The target is DNA primase from Reyvirus, the enzyme that makes the short RNA primers from which DNA copying starts; the chain used here may be only one domain of it. The binder is a nanobody. All structures and binding effects described here were computed, not measured, and however plausible they look, they remain predictions. Numbering runs sequentially along each chain, not by an antibody scheme.

Target sequence: MKVWAAAVVNNGGDHYVFVSLNKEGIREQILEMARNECDDRAYFEKYYADDYLDYDDYLVDQYLIQAHEEIDL

The site mixes three kinds of surface. Its greasy part includes W4, V9, I26, I30, L53, V60, L64, I65 and A67. Acidic residues D50, D51, D57 and D61 line the helices, while K23 and R27 supply positive charge.

Starting nanobody: QVQLVESGGGLVQAGGSLRLSCAASGFTVDVWRMEWYRQAPGKEREGVALITIFGHGTRYADSVKGRFTISRDNAKNTVYLQMNSLKPEDTAVYYCNVDRRTISGTRENYWGQGTQVTVSA

Predicted complex (target, then binder):
Amino acid sequence: MKVWAAAVVNNGGDHYVFVSLNKEGIREQILEMARNECDDRAYFEKYYADDYLDYDDYLVDQYLIQAHEEIDL
Amino acid sequence: QVQLVESGGGLVQAGGSLRLSCAASGFTVDVWRMEWYRQAPGKEREGVALITIFGHGTRYADSVKGRFTISRDNAKNTVYLQMNSLKPEDTAVYYCNVDRRTISGTRENYWGQGTQVTVSA
């Protein structure tokens, strides 16, 4: 069974591993954690709005260290 | 070592099509945000298309919307730019780009060498 695994660092510098059957599940876990920590919307709009599709994609890019698809856990 | 290699440029008549390729090594195109930029002589480099982290979505410059499509082939670790209905103003060197976070927490930005696209009237 293949799963996705991602290494993530939060706003406080703590490292996590997220696991999901697909990339979308990794993305949603990152967003859930990021939304609970702080709101960077004003900073994003001022400096990064043209570089990303939207704020959610900006957040994912700030938290993700690496990800890959595994064949087995 | 991250490397990006563009190909597929050339001379084409207005109204024609080209597909550019960006072959990547040292990272997975499926994961990271990837962009196409272009630079015409005497002008600043401008963003053309992007595909988001995990391929969640895409975004295009207004000047190319409806004509250009960014896509990827994860098996070949390659990002594409399909350019249709080409116009003389699309003439430029086209570059692919990745800007990603490293395991050490820094960001690294990589550019390919570029591929020339020339659209004749």

In the starting model, CDR1 set the binder's D30 against the target's W4 and K23, with a salt bridge to K23. V31 touched W4 and A67, W32 covered L64 and I65, and R33 hydrogen-bonded to the backbone of D51. In CDR2, T52 met L53 and D57, I53 sat on V60, D61 and L64, and F54 filled a pocket formed by K23, I26, L64 and A67. H56 hydrogen-bonded to R27, and R59 formed a salt bridge with D50. CDR3 contributed R101, bonded to the backbone of Q62, I103 against I65, and R107, paired with D61. One framework residue, R72, lay uncomfortably near the like-charged K23.

The first mutant carried D30W + I103W + R107K. It was predicted to bind much more weakly than the starting design, which therefore remained the working design. The edits touched the salt bridge to K23, the contact with I65 and the salt bridge to D61. D30W removed a negative charge that had faced a lysine, a plausible part of the loss, but the model gave no reliable placement and the three edits cannot be separated.

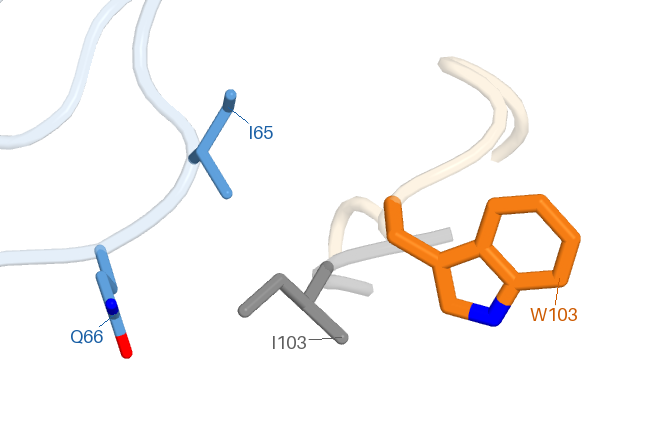
Close-up of I103W near the target's I65 and Q66, with the old side chain in gray, the new one in orange and the target in blue, laid onto the earlier design's pose. Dashes in these pictures mark polar contacts in a single prediction; a bond that most other predictions lack is treated as absent in the text.

Next came D30E + R101L + R107H. Predicted binding was much weaker, and the working design was unchanged. R101 had been hydrogen-bonding to the backbone of Q62, and R107 had been paired with D61. Leucine cannot make such a hydrogen bond through its side chain, which may have contributed. D30E kept the negative charge, so charge at that position does not explain the result, and no dependable pose was available to settle it.

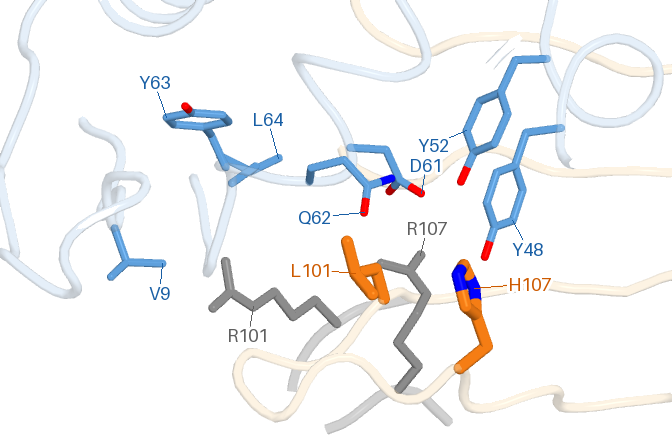
Close-up of R101L and R107H, laid onto the earlier design's pose, with the target's D61, Q62 and L64 among the residues drawn.

The following mutant combined T52A + I103E + T106D. This one was predicted to bind more tightly, and all three edits were carried into the working design. A52 kept its contact with L53 but gave up the one with D57, and E103 still rested on I65. D106, like the threonine before it, had no steady contact with the target. Elsewhere, R33 gained a hydrogen bond to Y52 and L50 came to rest on L53, although E35 now sat near the like-charged D51. The contacts do not show which edit mattered.

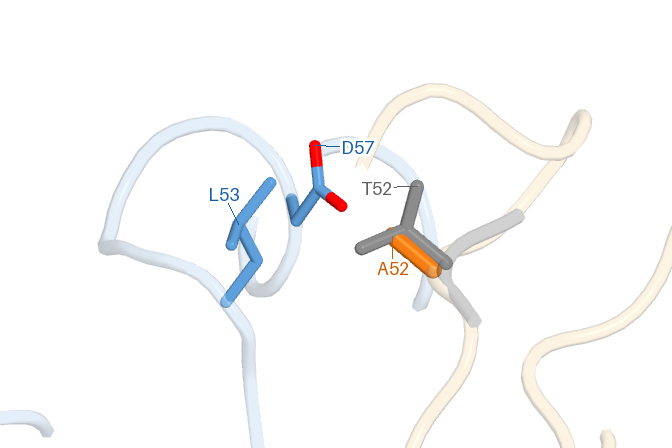
Close-up of T52A beside the target's L53 and D57.

I53N was then tried alone. Predicted binding was weaker, so the isoleucine stayed. N53 gained a hydrogen bond to D61 and still touched V60, but it lost L64. The contacts from R33 to Y52 and from L50 to L53 disappeared too. Asparagine is smaller and more polar than isoleucine, so the new hydrogen bond probably did not make up for the lost greasy contact.

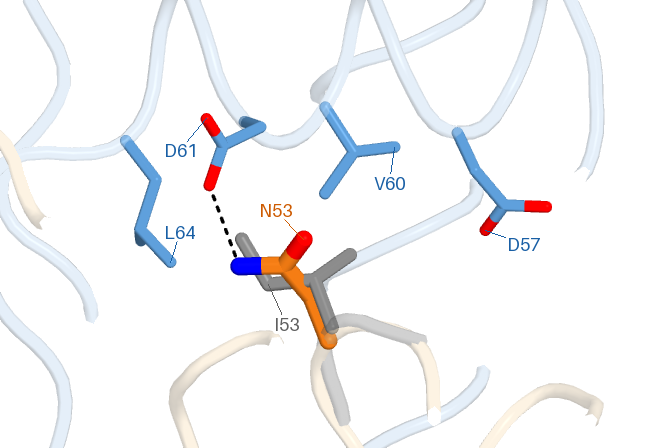
Close-up of I53N among the target's D57, V60, D61 and L64.

The same position was edited again, this time as I53Y. The mutant was predicted to bind more tightly than the working design and replaced it. Y53 held on to V60, D61 and L64, added a side-chain hydrogen bond to D61, and made another to D57 through its own backbone. R33 exchanged its hydrogen bond to Y52 for a salt bridge with D57, W32 reached Q66, and E35 no longer crowded D51. A likely reason is that tyrosine offers both a large aromatic ring and a polar group, where asparagine had offered only the polarity.

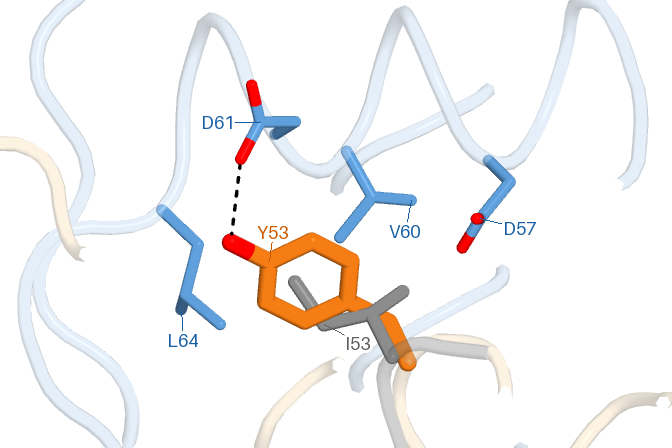
Close-up of I53Y among the target's D57, V60, D61 and L64.

In the next mutant, R101Y was the only edit. Predicted binding was weaker, and R101 was kept. By this stage the arginine was hydrogen-bonding to the backbone of both V9 and Q62 while lying against I65. Y101 rested on L64 and I65 but made neither hydrogen bond, and the salt bridge between D30 and K23 was also lost. The greasy contact evidently did not replace the polar ones.

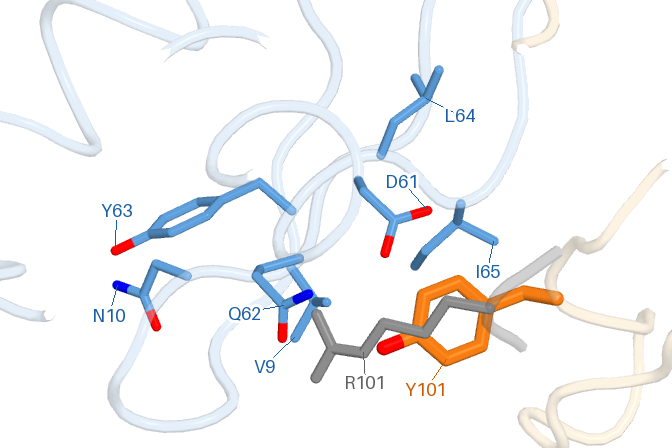
Close-up of R101Y, with the target's V9, Q62, L64 and I65 among the residues drawn.

D30F + L50G + F54D followed. The mutant was predicted to bind far more weakly and was dropped. D30 had been paired with K23, L50 had covered Y52 and L53, and F54 had been buried among K23, I26, R27, I30 and L64. Replacing a greasy ring with a charged aspartate in that pocket looks costly, but the other two edits also removed contacts, and no trustworthy pose was found.

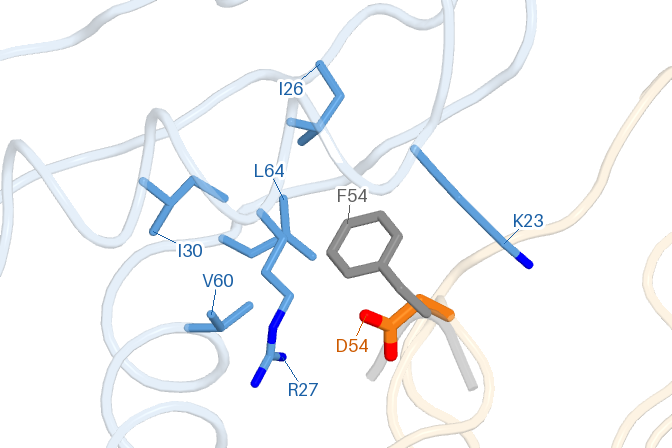
Close-up of F54D, with the target's K23, I26, I30 and L64 among the residues drawn.

V31N, made alone, was also predicted to bind more weakly than the working design, which stood. N31 still touched A67 but no longer W4, and R101 lost its packing against Q62. Asparagine's polarity probably suits the space beside a tryptophan less well than valine does.

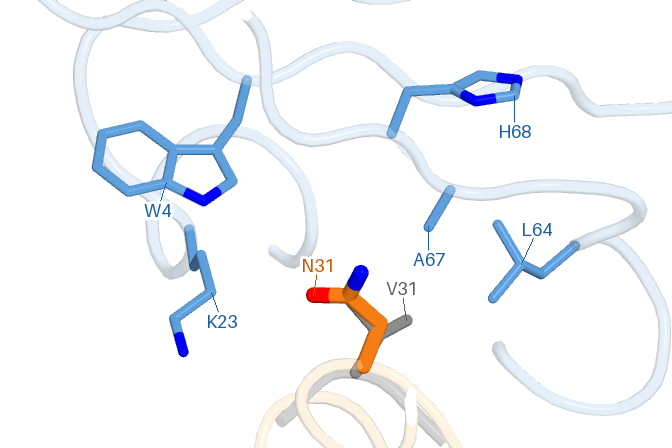
Close-up of V31N, with the target's W4, K23 and A67 among the residues drawn.

A52P changed one small residue for another. Predicted binding was much weaker, and A52 was retained. The alanine made only one contact, with L53, so lost contact can hardly account for so large a drop. Proline restricts the backbone, which may have disturbed the CDR2 loop, but without a confident model this stays a guess.

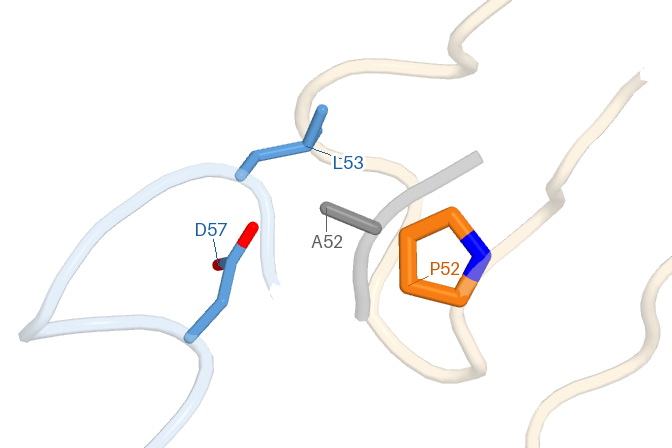
Close-up of A52P beside the target's L53 and D57.

F54I tested the CDR2 phenylalanine by itself. The mutant was predicted to bind far more weakly, so F54 stayed. Isoleucine is greasy too, so greasiness alone was apparently not enough. It is smaller and has no aromatic ring, and may have filled the space between K23, I26, R27, I30 and L64 poorly, though the model gave no clear pose to confirm this.

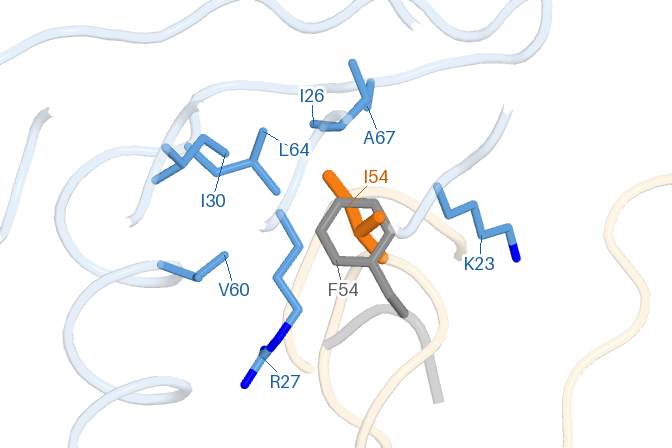
Close-up of F54I, with the target's I26, R27, I30 and L64 among the residues drawn.

Y53K + R100P + E103D came next. It was predicted to bind much more weakly, leaving the working design in place. Y53 had been bonded to D61 and packed against V60 and L64, E103 had touched I65, and R100 had only grazed I65 and Q66. Lysine could in principle attract the nearby acids, but it lacks tyrosine's ring. The model could not place the mutant reliably, so the loss cannot be assigned to any one edit.

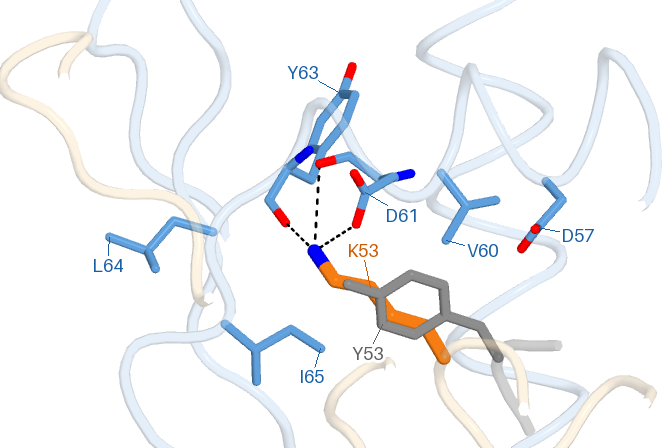
Close-up of Y53K, with the target's D57, V60, D61 and L64 among the residues drawn.

With A52V + F54K + R101H, predicted binding was again much weaker, and none of the edits was kept. They altered the contact with L53, the pocket around I26 and I30, and the hydrogen bonds to the backbone of V9 and Q62. F54K put a positive charge near K23 and R27, a likely source of repulsion. Its share of the loss is unknown, as no firm pose emerged.

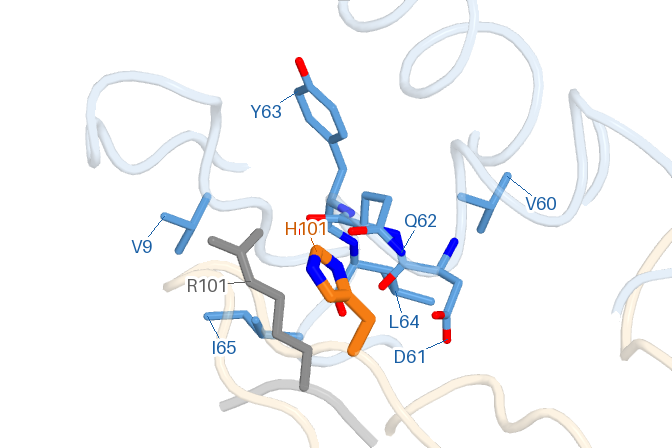
Close-up of R101H, laid onto the earlier design's pose, with the target's V9, Q62 and I65 among the residues drawn.

F54V + R100H + E103F was the next combination. It was predicted to bind far more weakly, and the working design did not change. Valine is greasy but much smaller than phenylalanine, so it may have left the pocket around I26, I30 and L64 underfilled. The changes at R100 and E103, both near I65, were made at the same time, and the pose was too uncertain to separate them.

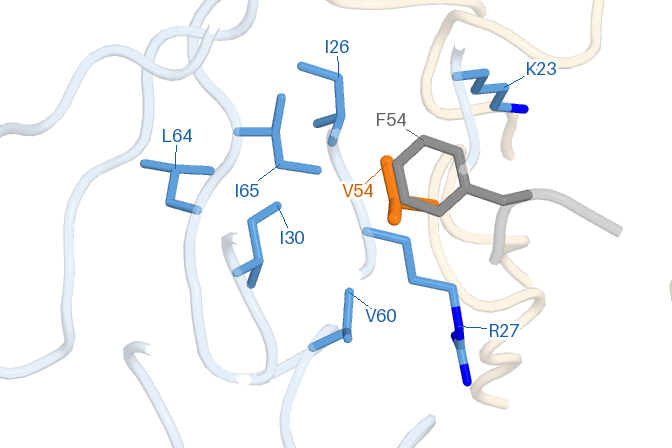
Close-up of F54V, with the target's I26, I30, L64 and I65 among the residues drawn.

R107S isolated the CDR3 arginine. Predicted binding was weaker, and R107 was kept. S107 made no steady contact, so the salt bridge with D61 was gone, and R101 lost its hold on V9 as well. Serine is short and uncharged, so it could not replace the arginine's attraction to an acid.

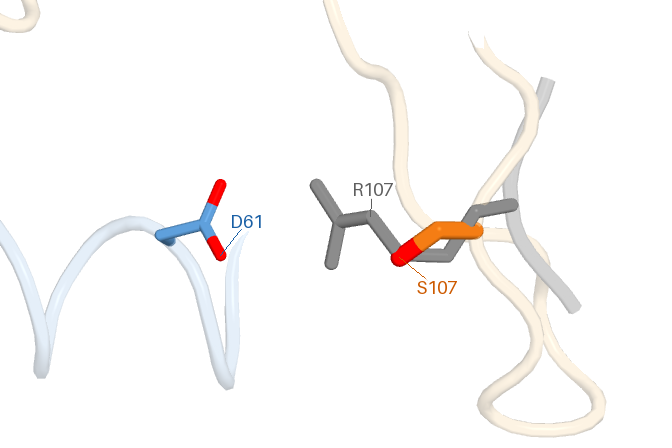
Close-up of R107S beside the target's D61.

Another triple mutant joined D30W + A52R + F54I. It was predicted to bind much more weakly, so nothing was carried forward. F54I had already given a large predicted loss alone, which may account for much of this one. What D30W and A52R added, at the contacts with K23 and L53, cannot be told without a dependable pose.

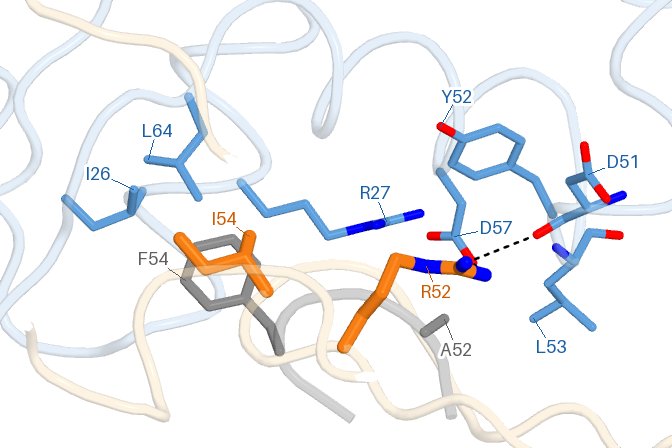
Close-up of F54I and A52R, with the target's I26, R27, L53 and L64 among the residues drawn.

L50S + F54Y + T102Y was then modelled. Predicted binding was far weaker, and the working design held. Serine replaced the leucine that had covered Y52 and L53, and T102 had barely met I65. Tyrosine keeps an aromatic ring at position 54 but adds a polar group in a largely greasy pocket. Whether that mattered is unclear, since the edits came together and the pose was unreliable.

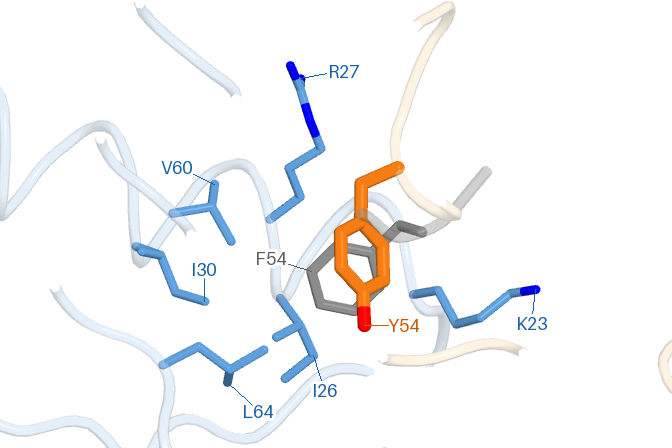
Close-up of F54Y, laid onto the earlier design's pose, with the target's K23, I26, I30 and L64 among the residues drawn.

E103R reversed the charge at one CDR3 position. Predicted binding was essentially unchanged, and E103 was retained. R103 rested on I65 just as the glutamate had, so the charge here seemed to matter little.

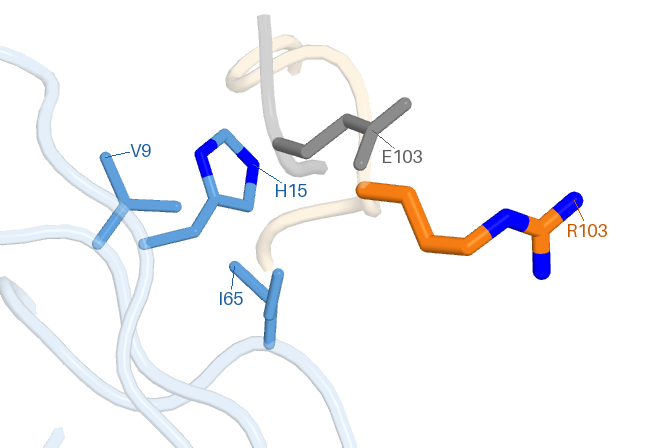
Close-up of E103R near the target's V9, H15 and I65.

E103M put an uncharged, greasy side chain at the same place. Its predicted binding was level with that of the working design, which was left as it was. M103 also kept the contact with I65, while R101 lost its packing on Q62, with no clear effect.

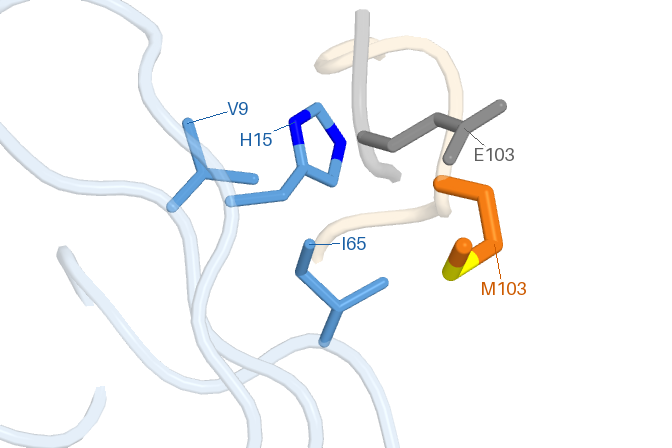
Close-up of E103M near the target's V9, H15 and I65.

The best design overall was therefore the one that carried T52A + I53Y + I103E + T106D. It was predicted to bind far more tightly than the starting nanobody.

Final nanobody: QVQLVESGGGLVQAGGSLRLSCAASGFTVDVWRMEWYRQAPGKEREGVALIAYFGHGTRYADSVKGRFTISRDNAKNTVYLQMNSLKPEDTAVYYCNVDRRTESGDRENYWGQGTQVTVSA

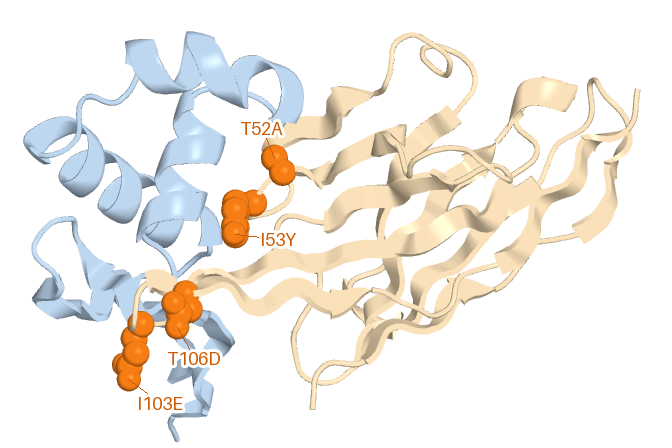
The whole final complex, with the target in pale blue, the binder in pale orange and the side chains that differ from the start shown as orange spheres.

For this target, the predictions favor a large aromatic residue with a polar group at position 53, where tyrosine can cover V60 and L64 and also bond to D61. They favor phenylalanine at 54, in the pocket around I26, I30 and L64: isoleucine alone cost a great deal, and mutants with valine, tyrosine, lysine or aspartate there also did badly, though always alongside other edits. Arginine suits 101, where it reaches the backbone of V9 and Q62, and 107, where it pairs with D61. A small greasy residue such as valine suits 31, beside W4 and A67. Position 52 accepted alanine, but proline there is best avoided. D30, paired with K23, and L50, against Y52 and L53, look worth keeping, but they were changed only in combinations, so the evidence is weaker. Position 103 is tolerant: glutamate, arginine and methionine were predicted to do about equally well, which makes it a poor place to look for large gains.